User: The target is an SCP2 domain-containing protein: MGLNKSKDIKEMRKFDVDLEFGQQWEKHIDEMFSGAKTCEIKTERDKWASTGNICIEIESYGKPSGLTSTEAELWVHNLVKDGELCCSLVFNTDKLRAVMEDMKPYTVMGGDHKASKMHLVNIQKLLKQVGS
The starting antibody Fv, numbered sequentially along each chain, is: VH: EVQLVESGGGLVQPGGSLRLSCAASGFTISDYWIHWVRQAPGKGLEWVGAIDPDDKLFNYADSVKGRFTISADTSKNTAYLQMNSLRAEDTAVYYCARDLSQEVPGYFEYWGQGTLVTVSS VL: DIQMTQSPSSLSASVGDRVTITCRASQVIDDDLAWYQQKPGKAPKLLIYAADTLQSGVPSRFSGSGSGTDFTLTISSLQPEDFATYYCQQNNYLGGTFGQGTKVEIK

Computed backbone of the complex, before any changes:
């Protein structure tokens, strides 16, 4: 496992403060996925790779749905291209909901029965807003 | 090389229907949002609606919701605007337009020549 | 809905003049704004997008500035071919809304 001999260990110790900071968040992620956290999981196909955009559902058939109604703790947005999972965006649901209220992204209609209202959101703008 | 050509405009009575076509060349219509924008005689530009044929997303201006429908036939590389329950205020030149790029929709780099729709008794 | 208000509604200017057209959004739109030129009987032509980015093939005498709610199109030295109506347009991913237009007449 892992480290090769004392040289590699000594170089890593140069950054002990940075290591402790990183380990704190690694533990957070471990606890998040090992605990019984509730997740709302969505999958975005192909076109996000060229457009940079995702759709987040907020209403269905005129009633709150998706991000608006979910009680899940986490919102997980899978980015799939050519049948392969490229990455997953994981958001705190309450934070994501608050960011959508601030951004007021444009709404579009869609879905199988053309009854879903969704926000069309640029991924880069979303991540920038979440980090502010 | 990108071109858009509208057709199907004409005179129609109030309450009537008309279907406009937007034939595209130089690009694949399903790769982009296709927009309709209209301009009443002597007036400004008004966005009417748009679709993304591949992802089946759409939206319409409030002034036409429930009366107009945008569709696409990817095998003919053509978009359509079906206009129902037409009113005098729908009289305008109708343009179809394509975005500048796939990443940033809503900036209209490519426009057709327009087709006139006149709604009059 | 975001309202776009242009000023002035029309203007007359001489060849060589500096012309400034303003556009105000009813709410913050960051830099999501375009300017179009339209000549009589023709489709609009995109001049500027993202508030200040000049579209390919557009003469460098055209420039855009502003962010948030207040935007400006400037023609540094008006030419005879610049007789047209100019429209701003806010971009909210799906075409957005246009200003009412500014007619520029060359004497």
């Amino acid at each position: 496992m892992g480290l090769n001999k004392s040289k590699d260990i000594k170089e890593m110790r140069k950054f002990d403060v940075d290591l402790e900071f990183g380990q704190q968040w690694e533990k957070h992620i471990d606890e998040m996925f090992s605990g019984a956290k509730t997740c709302e999981i969505k999958t975005e196909r192909d076109k996000w790779a060229s457009t940079g955009n995702i759709c987040i559902e907020i209403e269905s058939y005129g009633k709150p749905s998706g991000l608006t109604s979910t009680e899940a703790e986490l919102w997980v947005h899978n980015l799939v291209k050519d049948g392969e999972l490229c990455c997953s965006l994981v958001f705190n649901t309450d934070k994501l909901r608050a960011v959508m209220e601030d951004m007021k992204p444009y709404t579009v209609m869609g879905g199988d029965h053309k009854a879903s209202k969704m926000h069309l959101v640029n991924i880069q703008k979303l991540l920038k807003q979440v980090g502010s | 090389e990108v071109q858009l050509v509208e057709s199907g405009g004409g005179l129609v009575q109030p309450g009537g229907s008309l279907r406009l076509s937007c034939a595209a060349s130089g690009f694949t219509i399903s790769d982009y949002w296709i927009h309709w924008v209209r301009q009443a005689p002597g007036k400004g530009l008004e966005w009417v609606g748009a679709i993304d044929p591949d992802d089946k997303l759409f939206n319409y201006a409030d002034s036409v919701k429930g009366r107009f429908t945008i569709s696409a036939d990817t095998s003919k590389n053509t978009a359509y605007l079906q206009m129902n329950s037409l009113r005098a205020e729908d009289t305008a030149v109708y343009y179809c337009a394509r975005d500048l790029s796939q990443e940033v929709p809503g900036y209209f780099e490519y426009w057709g020549q327009g087709t006139l729709v006149t709604v009059s008794s | 809905d975001i309202q776009m208000t242009q000023s002035p509604s029309s203007l007359s200017a001489s060849v060589g003049d500096r012309v400034t057209i303003t556009c105000r959004a009813s709410q913050v739109i960051d830099d999501d704004l375009a300017w179009y030129q339209q000549k009589p009987g023709k489709a609009p032509k995109l001049l500027i997008y993202a508030a200040d980015t000049l579209q390919s093939g557009v003469p460098s005498r055209f420039s855009g500035s502003g962010s948030g709610t207040d935007f400006t199109l400037t023609i540094s030295s008006l030419q005879p071919e610049d007789f047209a109506t100019y429209y701003c347009q806010q971009n909210n991913y799906l075409g957005g809304t246009f200003g009412q237009g500014t007619k520029v007449e060359i004497k």

Advisor: Every structure, gain and loss described here is a computational estimate, not a measurement.

User: Evaluate heavy D55L + heavy N59R + light Y93F against the starting baseline.

Advisor: Heavy Asp55 rests against target Lys47. Heavy Asn59 hydrogen-bonds to target Tyr106 and the Thr107 backbone, while light Tyr93 grazes that tyrosine. The design probably falls far below the baseline. No reliable pose emerges, so the cause is unclear.

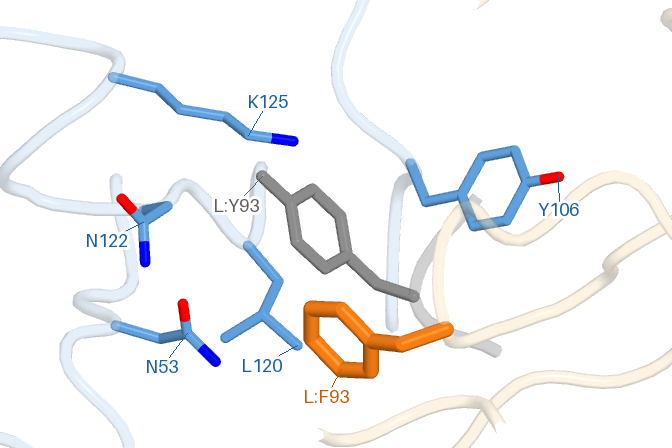
Light Y93F, old side chain gray and new orange, with target Tyr106, Leu120 and Lys125 in blue. Each close-up shows one of several predicted models, with close polar atoms joined by dashes; the discussion ignores those that don't recur across predictions.

User: Is heavy E109A + light L94P predicted to make a better binder?

Advisor: Heavy Glu109 has no stable contact, and light Leu94 lies against target Tyr106. No, predicted binding is poorer. The pose is uncertain, though proline may restrict the light loop.

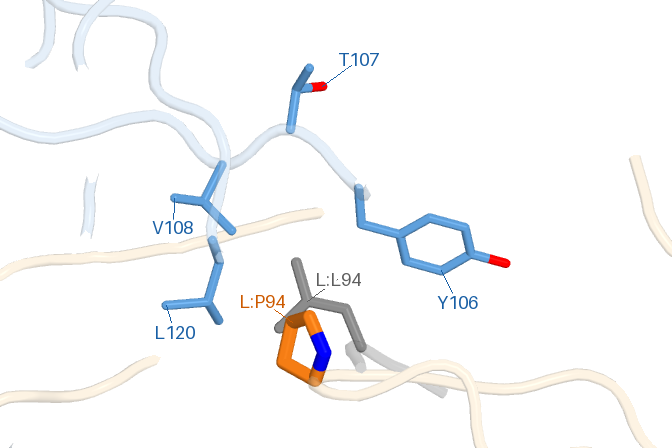
Light L94P with target Tyr106, Thr107 and Val108.

User: Is heavy F58W + light L94Y favourable or unfavourable?

Advisor: Heavy Phe58 pairs backbones with target Met109 and contacts target Lys114; light Leu94 meets target Tyr106. The prediction is unfavourable, with no dependable pose. Either larger side chain might crowd its site.

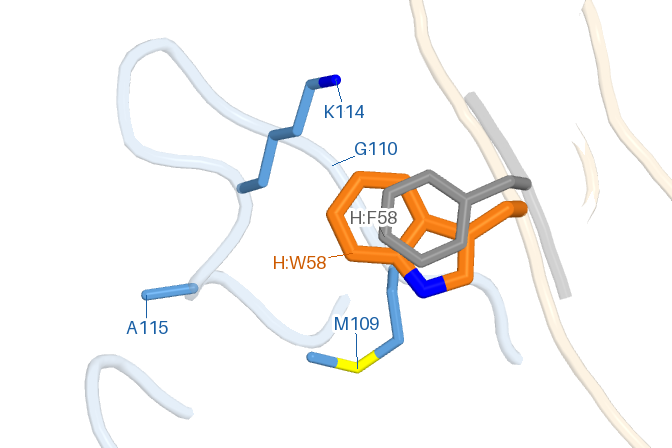
Heavy F58W with target Met109, Gly110 and Lys114.

User: How does heavy D31Q + heavy D52F + heavy L57Y compare with the baseline?

Advisor: Heavy Asp31 brushes target Lys47, heavy Asp52 forms a salt bridge with it, and heavy Leu57 covers target Cys55 and Val108. The design probably does far worse. Its placement is unresolved, but phenylalanine cannot keep the salt bridge, a plausible cost.

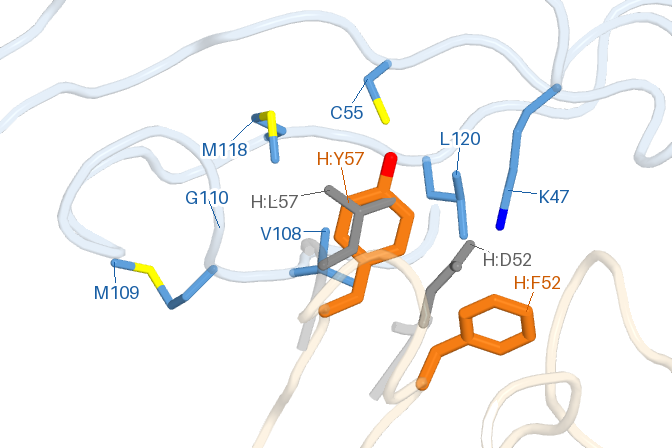
Heavy L57Y + heavy D52F with target Lys47, Cys55 and Val108.

User: Is the heavy D54S + heavy F58G version expected to be a better binder?

Advisor: Heavy Asp54 grazes target Lys47, while heavy Phe58 lies along target Met109 and Lys114. No, it is predicted to be much poorer and has no clear pose. Glycine removes the ring and may loosen the backbone pairing.

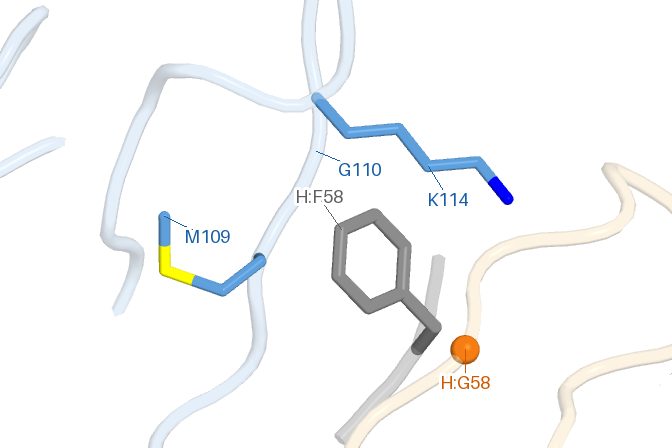
Heavy F58G with target Met109, Gly110 and Lys114.

User: State whether heavy W33Y + heavy L57M + light N92L favours predicted binding.

Advisor: Heavy Trp33 and Leu57 both press on target Val108, and light Asn92 skims target Tyr106. The prediction is strongly unfavourable. Without a trustworthy pose, disturbed packing around that valine is only a guess.

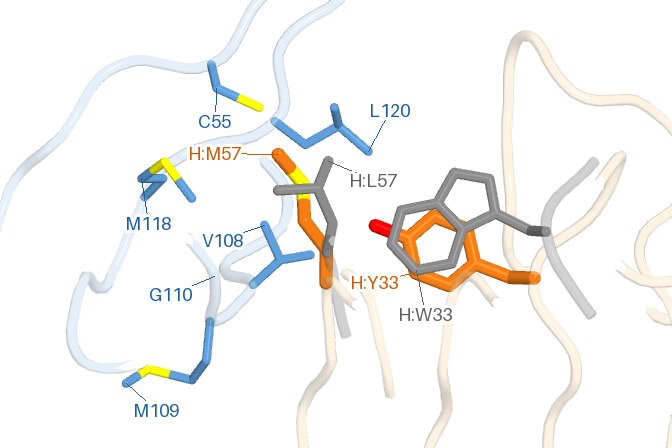
Heavy L57M + heavy W33Y with target Cys55, Val108 and Met118.

User: Evaluate heavy D54Q + heavy E103S.

Advisor: Heavy Asp54 just reaches target Lys47, and heavy Glu103 sits against target Thr51. This design probably outperforms the baseline and replaces it. Heavy Gln54 packs against the lysine, while heavy Ser103 keeps the threonine contact and bonds through its backbone to target Asn53. The smaller serine may let the loop settle closer, though either substitution could be responsible.

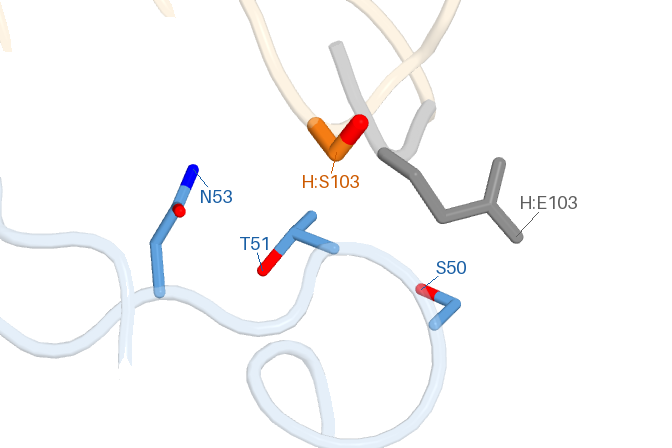
Heavy E103S with target Ser50, Thr51 and Asn53.

User: Is heavy D55E + heavy L57M + heavy F58I predicted to bind better than this baseline?

Advisor: Heavy Asp55 now only grazes target Lys47. Heavy Leu57 contacts target Cys55 and Val108, and heavy Phe58 contacts target Met109 and Lys114. No, expected binding is far poorer, and the pose is unsettled. Reshaping two adjacent hydrophobic residues may spoil their fit.

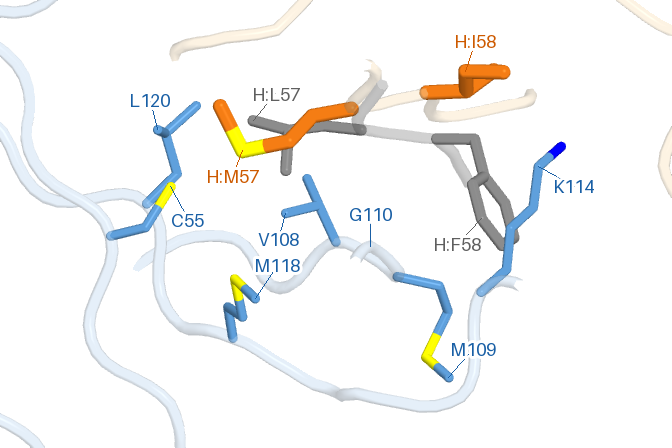
Heavy L57M + heavy F58I with target Cys55, Val108, Met109 and Lys114.

User: Is heavy D55E + heavy F58N + light L94F favourable?

Advisor: Heavy Asp55 skims target Lys47, heavy Phe58 lies on target Met109, and light Leu94 meets target Tyr106. The computed effect is unfavourable. Light Phe94 adds target Val108, and heavy Lys56 and Asn59 gain hydrogen bonds. However, heavy Asn58 loses the methionine packing despite keeping the backbone bond, and heavy Glu55 approaches the like-charged target Glu44. These costs may outweigh the gains.

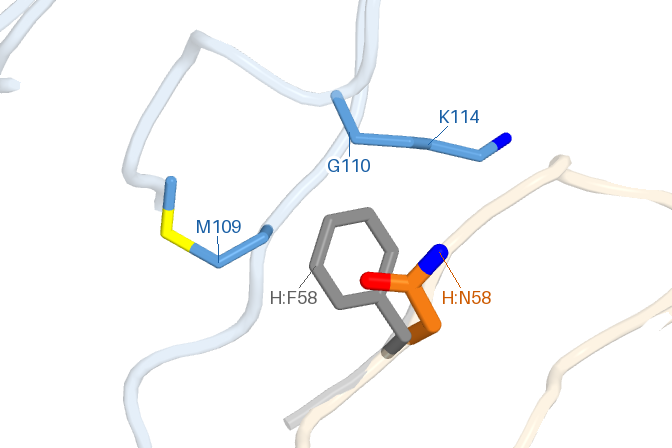
Heavy F58N with target Met109, Gly110 and Lys114.

User: How does heavy D52W + heavy S103T fare?

Advisor: Heavy Asp52 pairs with the charge of target Lys47, and heavy Ser103 engages target Thr51 and Asn53. The design probably underperforms by a wide margin. No convincing pose appears, but replacing the acid with an aromatic ring is again a suspect.

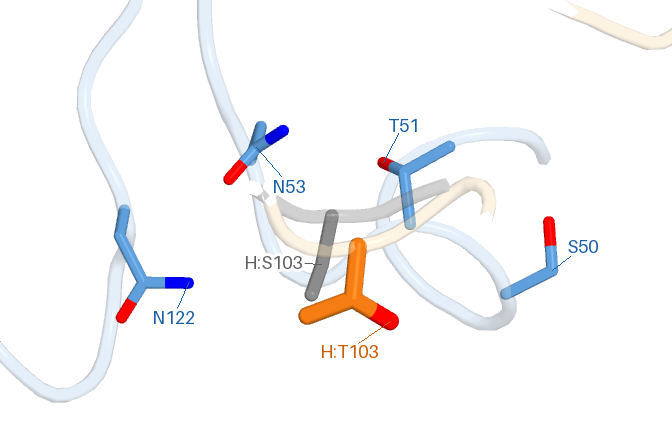
Heavy S103T with target Ser50, Thr51 and Asn53.

User: Is heavy I29V + heavy D55L + light L94F expected to give a better binder?

Advisor: Heavy Ile29 makes no lasting contact, heavy Asp55 brushes target Lys47, and light Leu94 rests on target Tyr106. Yes, it is predicted to bind better and becomes the baseline. Heavy Val29 stays uninvolved, heavy Leu55 lies against the lysine, and light Phe94 spans target Tyr106 and Val108. Added nonpolar packing may offset a lost hydrogen bond from light Asn91 to target Tyr106. Heavy D55L and light L94F also occur in losing designs, so their companions appear to matter.

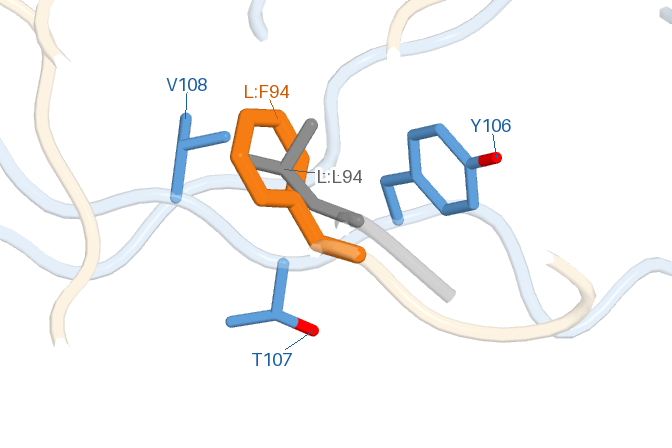
Light L94F with target Tyr106, Thr107 and Val108.

User: State whether light N91Y + light F94S is favourable.

Advisor: The light Asn91 backbone bonds to target Tyr106, and light Phe94 covers target Tyr106 and Val108. The design is modelled as very unfavourable. The pose shifts, light Tyr91 disengages, and light Ser94 scarcely reaches the target. Heavy Ser103 and Pro105 lose backbone bonds to target Asn53 and Tyr106, suggesting that this light loop helps position the heavy chain.

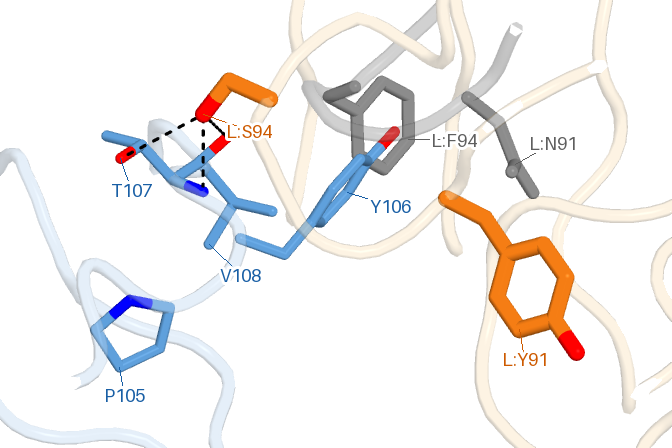
Light F94S + light N91Y with target Tyr106, Thr107 and Val108.

User: Evaluate light N91Y + light N92K + light F94P.

Advisor: All three baseline residues touch target Tyr106, light Asn92 only faintly. The design probably underperforms the baseline. Light Tyr91 and Lys92 make glancing contacts, and light Pro94 trades target Val108 for Thr107. Heavy Val104 gains packing, but target Tyr106 loses its bonds to the light 91 and heavy Pro105 backbones, which may explain the decline.

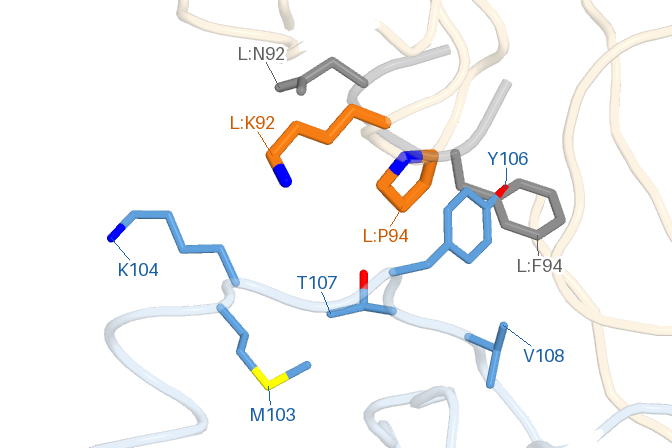
Light F94P + light N92K with target Lys104, Tyr106 and Thr107.

User: Is heavy N59K + light Y93W modelled as a better binder?

Advisor: Heavy Asn59 bonds to the target Thr107 backbone, and light Tyr93 skims target Tyr106. No, predicted binding is far poorer, with no reliable placement. Like arginine earlier, a long cationic lysine may fit badly where a short amide meets backbone, though both designs also alter light Tyr93.

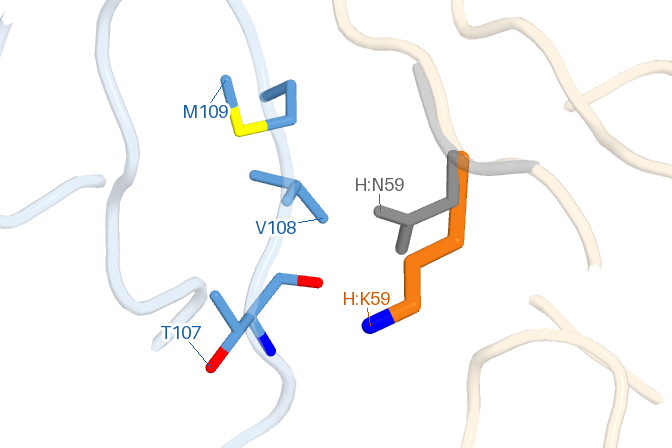
Heavy N59K laid onto the earlier design's pose, with target Thr107, Val108 and Met109.

User: Is heavy Q102E + light N92K + light G95P favourable or unfavourable?

Advisor: Heavy Gln102 grazes target Ser50, Thr51 and Asn53, light Asn92 grazes target Tyr106, and light Gly95 has no regular contact. The prediction is strongly unfavourable. Heavy Glu102 gains a hydrogen bond to target Ser50 and the light contacts hardly change, so contacts do not explain the drop. Proline may strain a turn that needs glycine.

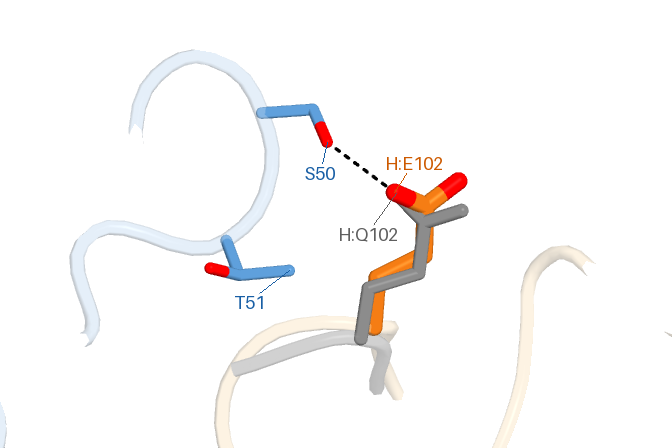
Heavy Q102E with target Ser50 and Thr51.

User: Compare heavy L57F + light Y93W with the baseline.

Advisor: Heavy Leu57 nestles against target Cys55 and Val108, while light Tyr93 brushes target Tyr106. The design probably does much worse. Its pose is undetermined; either added bulk could interfere.

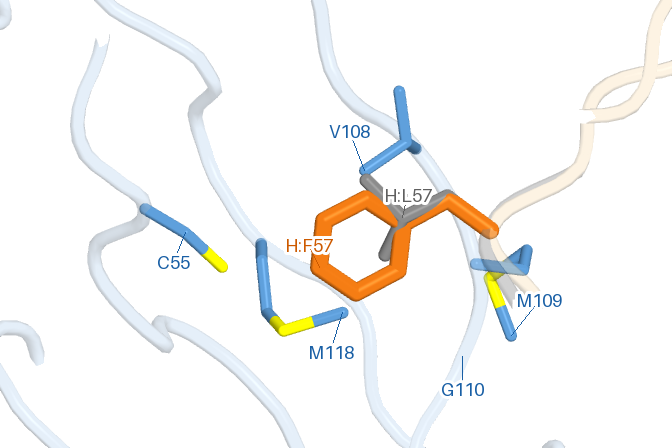
Heavy L57F with target Cys55, Val108 and Met118.

User: Is heavy D52E + heavy Q54D + heavy Q102E predicted to bind better?

Advisor: Heavy Asp52 forms a salt bridge with target Lys47, heavy Gln54 leans on that lysine, and heavy Gln102 lightly touches target Ser50. Yes, it is predicted to bind better and becomes the baseline. In a shifted pose, heavy Glu52 and the restored Asp54 both form salt bridges with the lysine, and heavy Glu102 bonds to the serine. Paired acids plausibly help, although no substitution is isolated. The result also suggests that the light substitutions caused the earlier loss involving heavy Q102E.

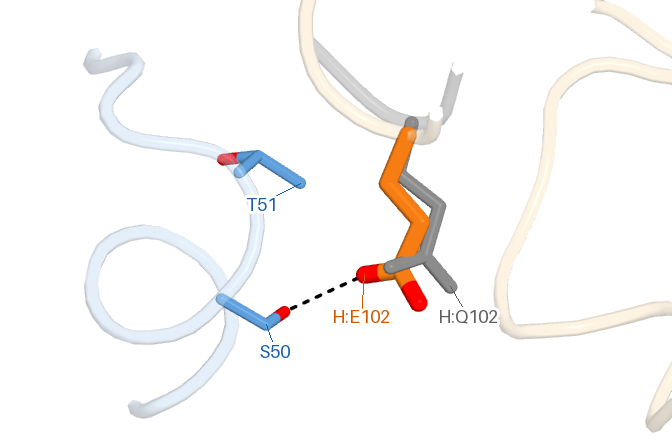
Heavy Q102E with target Ser50 and Thr51.

User: Which design is best overall, and what does this target want?

Advisor: The best carries heavy I29V + D52E + D55L + Q102E + E103S with light L94F, and is predicted to bind far better than the start: VH: EVQLVESGGGLVQPGGSLRLSCAASGFTVSDYWIHWVRQAPGKGLEWVGAIEPDLKLFNYADSVKGRFTISADTSKNTAYLQMNSLRAEDTAVYYCARDLSESVPGYFEYWGQGTLVTVSS VL: DIQMTQSPSSLSASVGDRVTITCRASQVIDDDLAWYQQKPGKAPKLLIYAADTLQSGVPSRFSGSGSGTDFTLTISSLQPEDFATYYCQQNNYFGGTFGQGTKVEIK

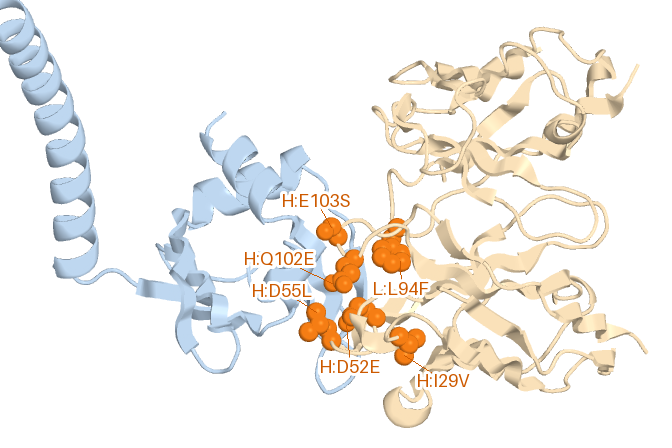
The final complex, target pale blue and binder pale orange, with side chains that differ from the start as orange spheres.

The predictions favour acids at heavy 52 and 54 around target Lys47, with heavy Leu55 alongside. Target Tyr106, Val108 and Met109 suit hydrophobic cover from heavy Trp33, Leu57, Phe58 and Pro105 and light Phe94, supported by hydrogen bonds from heavy Asn59 and the backbones of heavy Phe58, heavy Pro105 and light Asn91. The polar patch of target Ser50, Thr51 and Asn53 suits heavy Glu102 and a small heavy Ser103.

They disfavour designs with aromatics at heavy 52 or 57, long cations at heavy 59, replacements for heavy Phe58, tyrosine at light 91, or proline at light 94 or 95. Because substitutions always come in groups, each single-position preference remains an inference.